A binder for this site on an Escherichia coli helix-turn-helix domain-containing protein faces a chemically mixed surface. Aliphatic and aromatic side chains lie among amides and charged groups, mostly on helices, so covering the nonpolar parts risks stripping water from polar neighbors without giving them new partners.

Target sequence: MSLVEQQENINIYESALFVLLDYLNDQKQLLSVLFCGLNNYSLRVEAIVAADPAKKWYLSDVASVLCISASQLKRKLHSEGTGFSQIITEVRMKRAISLMKCGNGNIFVVARECGYNSLSYFILSFRKYYSVTPCQWLKQYGIKDTTGDG

The starting design is a helical minibinder of 78 residues: SKSDWDKGFSPRTRRFRARRLSLQIKVLRFIIRHKKSIIRMMRKMGKPKNMIVLNELNLSDLKRRLRMTKEMRRAVAA

Folding the sequences together gives this model.
Amino acid sequence: MSLVEQQENINIYESALFVLLDYLNDQKQLLSVLFCGLNNYSLRVEAIVAADPAKKWYLSDVASVLCISASQLKRKLHSEGTGFSQIITEVRMKRAISLMKCGNGNIFVVARECGYNSLSYFILSFRKYYSVTPCQWLKQYGIKDTTGDG
Amino acid sequence: SKSDWDKGFSPRTRRFRARRLSLQIKVLRFIIRHKKSIIRMMRKMGKPKNMIVLNELNLSDLKRRLRMTKEMRRAVAA
């Protein structure tokens, strides 16, 4: 088996391992919500949104899961130094990295799976959050950009 | 073949990409089966409905990820 084939096999197993690790991390966050072990509302909101990052989350949806009013949730998030839409963006940006680490070089697909209907807006948000574009990030991690492949 | 080469990827590169996605699909199917079992157990235990709904949303997200990964594999094969 050539060195190229050995590296290809390693990359295949690494990409599948990232899928499993992402799943286990998501279950850890959901368990925290279920056991009410989180001390602040920003962490609880993060865990809830992470259950489905692509969903169009409204503040009222999350407040309903937490059994409080939307105005109460908004106030608690502000007292914790954050906001609802900031948490949504953070969760979606983390999901984007997770998908890209699994070898997803199609930025259009990544954006769609993160809940973005506009590729341009996804790229702008990603650059604002990570200080590099998704394309630059893929280059740094040696993942081929396949956005034009469909 | 020459036609595959003209589409921008060698047969070897296409096979590598397909193998990677196929393994991810196998893992996602296992994960989805496991998640379904967890939700079934939560219902038997009488866990709160809002917690069950949250886990059902997570299952829907996993199924969407599986569907997208299959689409990507089809695109590599085309």

All structures and binding outcomes described here come from computational prediction, and none has been measured. Each variant is built on the current lead and compared with it. Target residues are labeled as such, and all others belong to the binder.

## Variant 1: K2N

K2N leaves predicted affinity essentially unchanged. Neither lysine nor asparagine at this helix 1 position keeps a contact with the target. Elsewhere, F9 loses its contact with target D149, and R64 moves away from the like-charged target R95. The starting design remains the current lead.

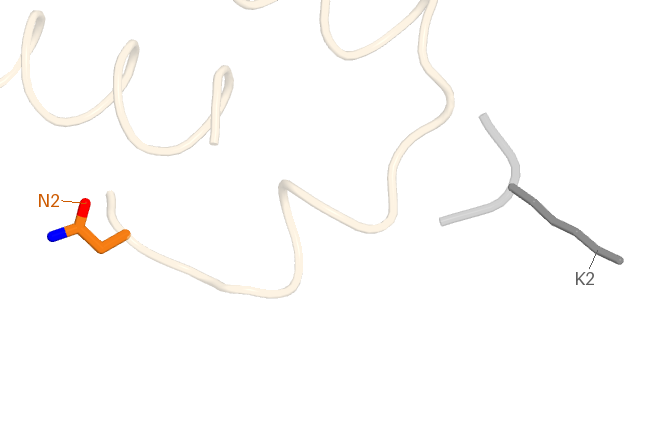
K2N is shown with the old binder laid onto the new pose, the old side chain gray and the new one orange; target residues, blue in close-ups, are too distant to appear. The close-ups each come from a single predicted structure, whose polar contacts are dashed; some don't hold up in repeat predictions, and the text doesn't count them.

## Variant 2: L57E

L57E is predicted to impair binding. L57, in helix 3, rests against target K55 and W57, whereas the glutamate variant cannot be placed reliably. A carboxylate is probably a poor replacement for leucine against a tryptophan ring, even with a lysine nearby. Leucine is retained.

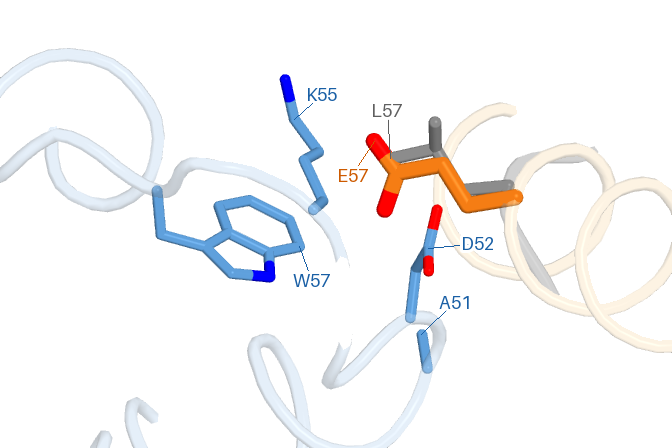
L57E is laid onto the earlier design's pose beside target A51, D52, K55 and W57.

## Variant 3: V53F

With V53F, predicted affinity rises sharply. Valine at this helix 3 position has no persistent partner, but phenylalanine reaches target V65. The larger side chain plausibly buries nonpolar surface that valine leaves uncovered. Although the salt bridge from R12 to target E5 and the contact of M72 with target V109 are lost, this variant becomes the current lead.

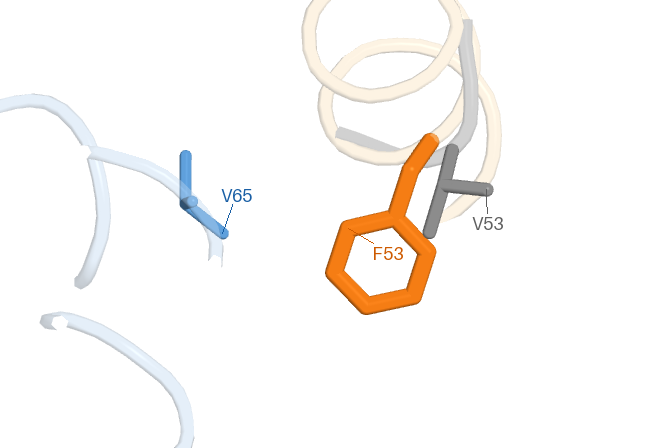
V53F is shown with target V65.

## Variant 4: R12K/F16L/R20Q/M51L

R12K/F16L/R20Q/M51L is far inferior by the score. In helix 2, K12 preserves the salt bridge to target E8, and L16 still touches target E8 and I12 but no longer target N11. Q20 stays against target I12 and S15 while losing arginine's hydrogen bond to target N11. In helix 3, L51 meets target L34 as methionine does.

Beyond these positions, V27 gains a contact with target L20 and D61 loses its packing against target D52. Reduced coverage of target N11 may contribute to the decline, but no single substitution can be blamed. None is kept.

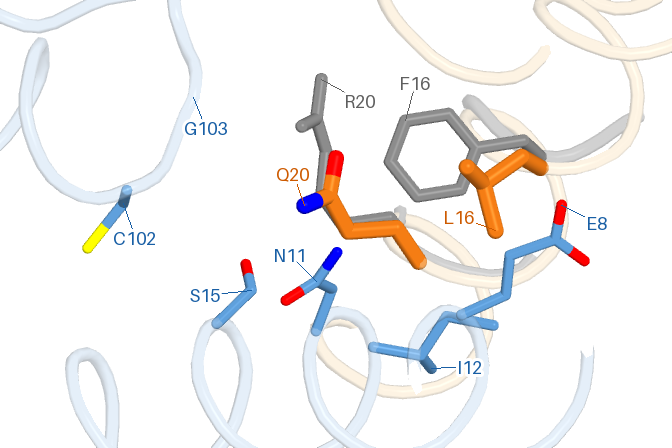
R20Q and F16L are shown with target E8, N11, I12, S15, C102 and G103.

## Variant 5: K2N

K2N, now made alongside F53, has no appreciable effect on predicted binding. Once again, neither side chain engages the target in a lasting way, and the current lead keeps its lysine.

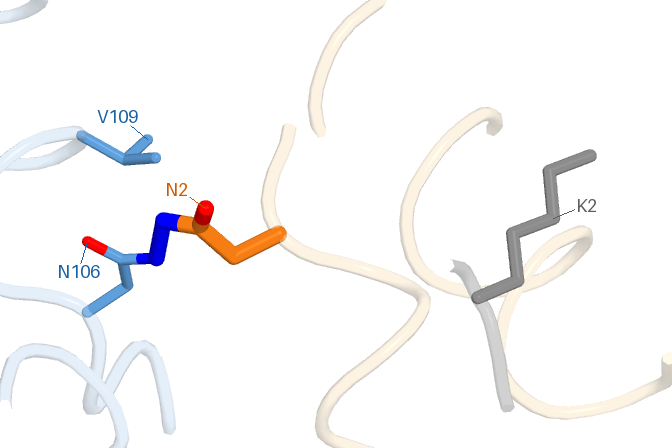
K2N is shown near target N106 and V109, with the old binder laid onto the new pose.

## Variant 6: F9N

F9N is comparable to the current lead by the score. The loop phenylalanine only grazes target K144, and asparagine finds no regular partner. The ring therefore seems to contribute little in this design. The substitution is not carried forward.

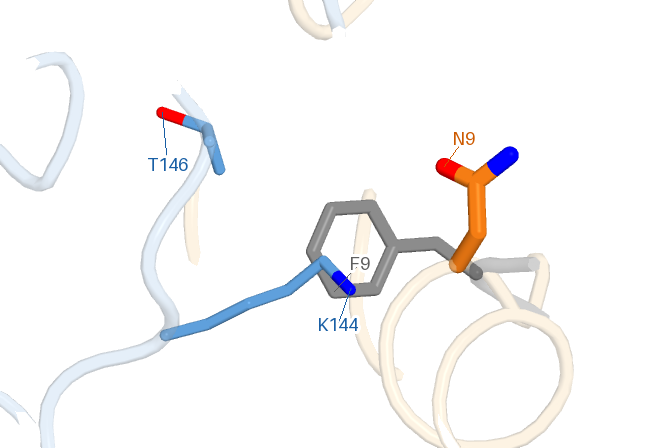
F9N is shown with target K144 and T146.

## Variant 7: M68H

Predicted affinity falls steeply with M68H. In helix 3, methionine lies against target L99, V109 and E113, while histidine reaches only the latter two. A flexible, nonpolar chain probably fits this patch better than a shorter, more polar ring that leaves target L99 untouched. M68 stays.

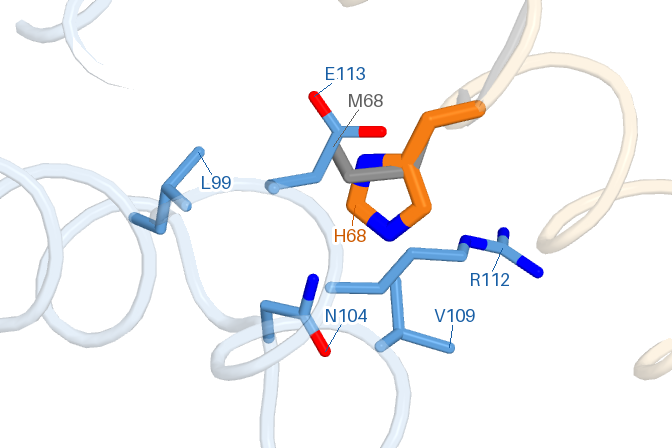
M68H is shown with target L99, N104, V109, R112 and E113.

## Variant 8: K47M

K47M is predicted to improve binding. This loop lysine has no stable contact, whereas methionine settles against target L34, and K35 also gains a contact with target Y23. Exchanging a charged tip for a thioether likely lets the loop extend the nonpolar interface. The variant becomes the current lead.

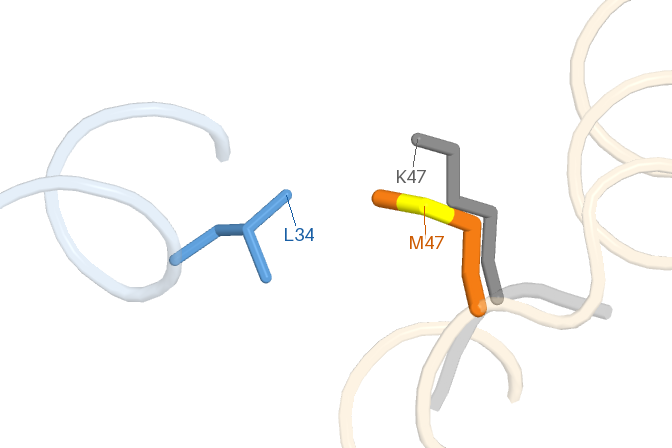
K47M is shown with target L34.

## Variant 9: L54R

L54R causes a large fall in predicted affinity. L54, in helix 3, sits among target L30, I48 and V65, and with arginine there is no dependable model of the complex. These aliphatic partners cannot compensate a buried charge, and the longer side chain may also crowd them. Leucine is retained.

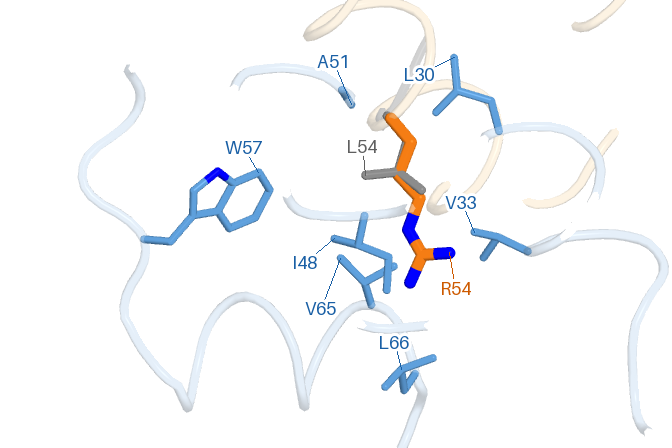
L54R is laid onto the earlier design's pose among target residues including L30, V33, I48 and V65.

## Variant 10: L62F

Predicted affinity holds level with L62F. The helix 3 phenylalanine keeps leucine's contact with target Y23 and adds one with target D26. N58 gains a hydrogen bond to that aspartate, but the like-charged D61 also approaches it, and I31 loses target L20. These changes may offset one another, and the current lead is unchanged.

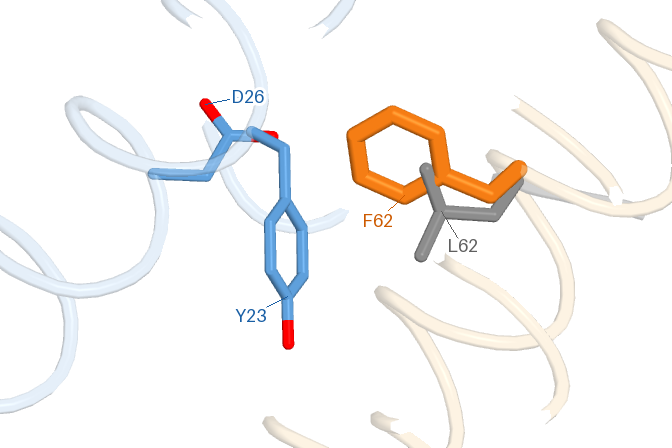
L62F is shown with target Y23 and D26.

## Variant 11: I31V

I31V is superior by the score and is carried forward. Isoleucine in helix 2 touches target V19, L20 and Y23, while valine, one carbon smaller, touches only target Y23. The contacts do not explain the gain, though a smaller side chain might let the helix seat more comfortably.

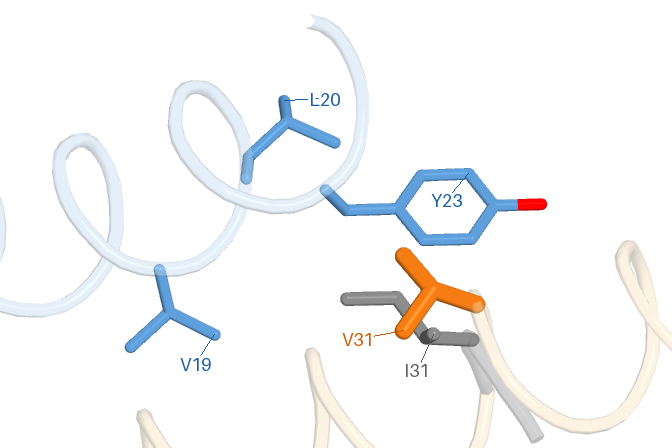
I31V is shown with target V19, L20 and Y23.

## Variant 12: K2N/D6V/M51F/L62F

Predicted affinity rises with K2N/D6V/M51F/L62F, and all four substitutions enter the current lead. In helix 3, M51 contacts target V33 and L34, whereas F51 spreads across target L30, L31 and L34. F62 again adds target D26 to its contact with target Y23. In helix 1, N2 now hydrogen-bonds to target N106, while position 6 stays out of contact.

Elsewhere, W5 meets target N106, T13 hydrogen-bonds to target D149 and R20 pairs with target D145, while M47 leaves target L34. An aromatic ring against a leucine cluster is a plausible source of the gain, especially as K2N and L62F are each neutral on earlier leads. However, neither M51F nor D6V is tested alone, so the credit belongs to the combination.

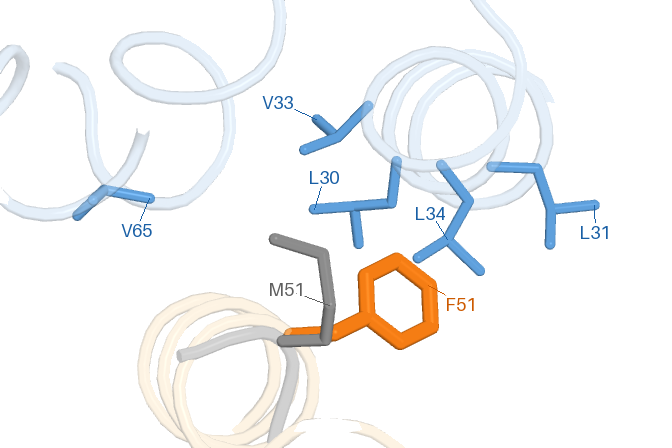
M51F is shown with target L30, L31, V33, L34 and V65.

## Variant 13: N2Q/R19K/F51H/L54M

N2Q/R19K/F51H/L54M is predicted to impair binding severely. Q2 only brushes target N106 and V109, without asparagine's hydrogen bond. In helix 2, K19 stays against target I12 but loses the hydrogen bond to target N9. H51 keeps target L34 and gives up target L30 and L31, while M54 keeps target I48 and V65 and gives up target V33.

R20 gains a hydrogen bond to the backbone of target G103 and D61 comes against target D52, while F62 loses target D26. Both the missing hydrogen bonds and the thinner nonpolar packing could matter, and their effects cannot be separated. The set is discarded.

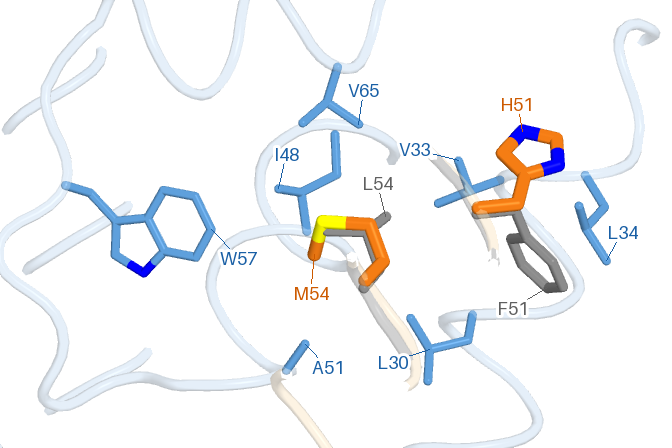
L54M and F51H are shown with target residues including L30, V33, L34, I48 and V65.

## Variant 14: S10A

S10A is inferior by the score. The loop serine hydrogen-bonds to target D149, which alanine's methyl group cannot do. Contacts from W5, R12 and T13 to target N106, E8 and D149, respectively, also disappear, suggesting that the hydroxyl helps position this whole stretch of the binder. Serine stays.

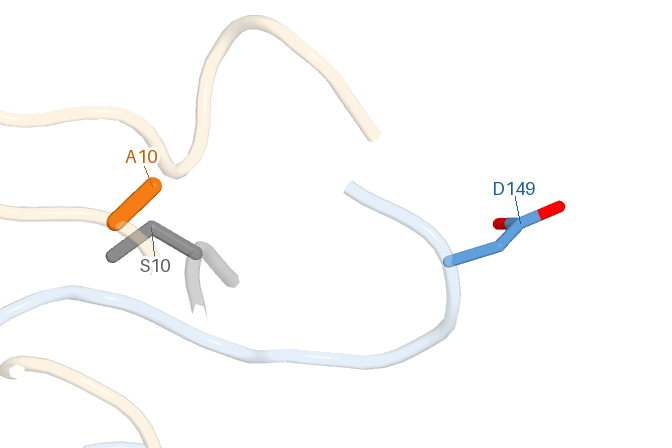
S10A is shown with target D149.

## Variant 15: R19E

With R19E, predicted affinity falls sharply. Arginine hydrogen-bonds to target N9 and lies along target I12, whereas glutamate merely skims the isoleucine. R12 switches its salt bridge from target E8 to target E5, W5 and T13 lose target N106 and D149, and F9 gains target K144. The shorter reach and a negative charge facing an acidic stretch of target helix may both disturb the fit. R19 is retained.

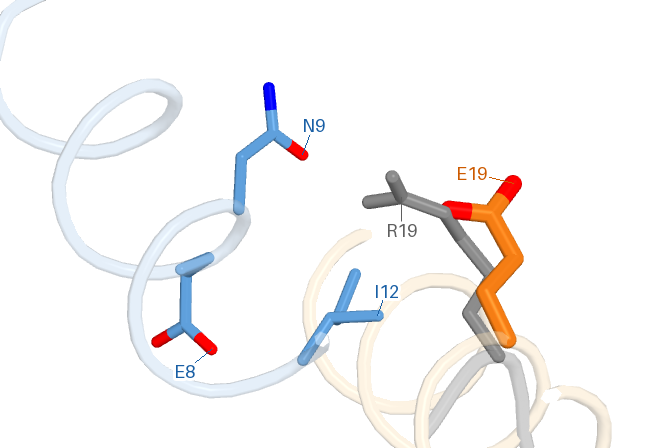
R19E is shown with target E8, N9 and I12.

## Variant 16: Q24M/N50A/L54F/F62L

Q24M/N50A/L54F/F62L is greatly inferior by the score and is not kept. In the current lead, Q24 of helix 2 hydrogen-bonds to target S15 and the backbone of target C102, and N50 of helix 3 to the backbone of target V65. L54 fits against target V33, I48 and V65, and F62 against target Y23 and D26.

The variant's placement is too uncertain to assign new contacts. Methionine and alanine lack the amides that make those hydrogen bonds, and phenylalanine may overfill the space at position 54, but the individual effects are unresolved.

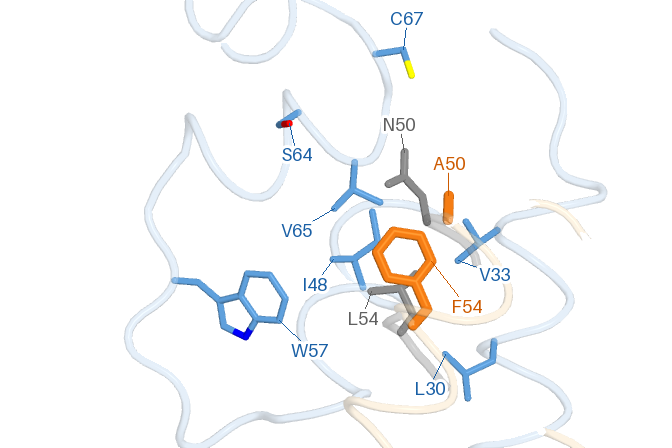
L54F and N50A are laid onto the earlier design's pose near target residues including V33, I48, S64 and V65.

## The resulting design

The best design overall is variant 12, which carries K2N/D6V/I31V/K47M/M51F/V53F/L62F relative to the start and is far superior to it by the score. Its interface is predicted with confidence.

Final sequence: SNSDWVKGFSPRTRRFRARRLSLQIKVLRFVIRHKKSIIRMMRKMGMPKNFIFLNELNLSDFKRRLRMTKEMRRAVAA

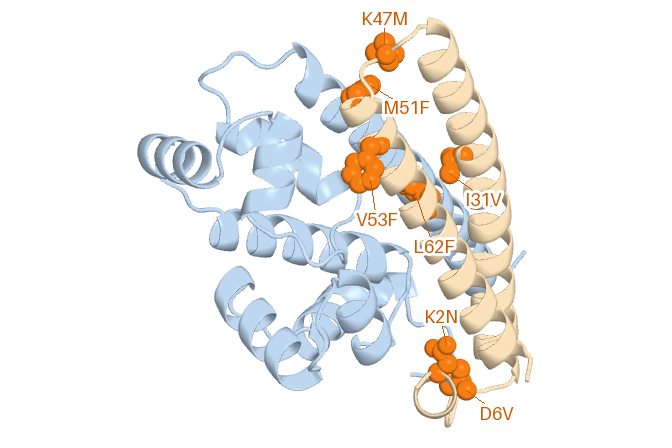
The final complex is shown with the target pale blue, the binder pale orange and the side chains that differ from the start as orange spheres.

The predictions favor nonpolar side chains where helix 3 and the preceding loop face the target's hydrophobic surface: leucine at 54 among target V33, I48 and V65, leucine at 57 against target W57, and methionine at 68 by target V109. F53 and M47 each improve predicted binding, although neither keeps a lasting contact in the final model. F51, against target L30, L31 and L34, is favored as part of a combination.

Along helix 2 and the loop before it, the predictions favor a compact valine at 31 and specific polar partners, namely arginine at 19 for target N9 and serine at 10 for target D149. The ring of F16 and the hydrogen bonds of R20, Q24 and, in helix 3, N50 also appear worth preserving, though they are tested only in groups. Positions 2, 9 and 62 tolerate the single substitutions tried. The changes to avoid are arginine at 54, glutamate at 19 or 57, histidine at 68 and loss of the hydroxyl at 10.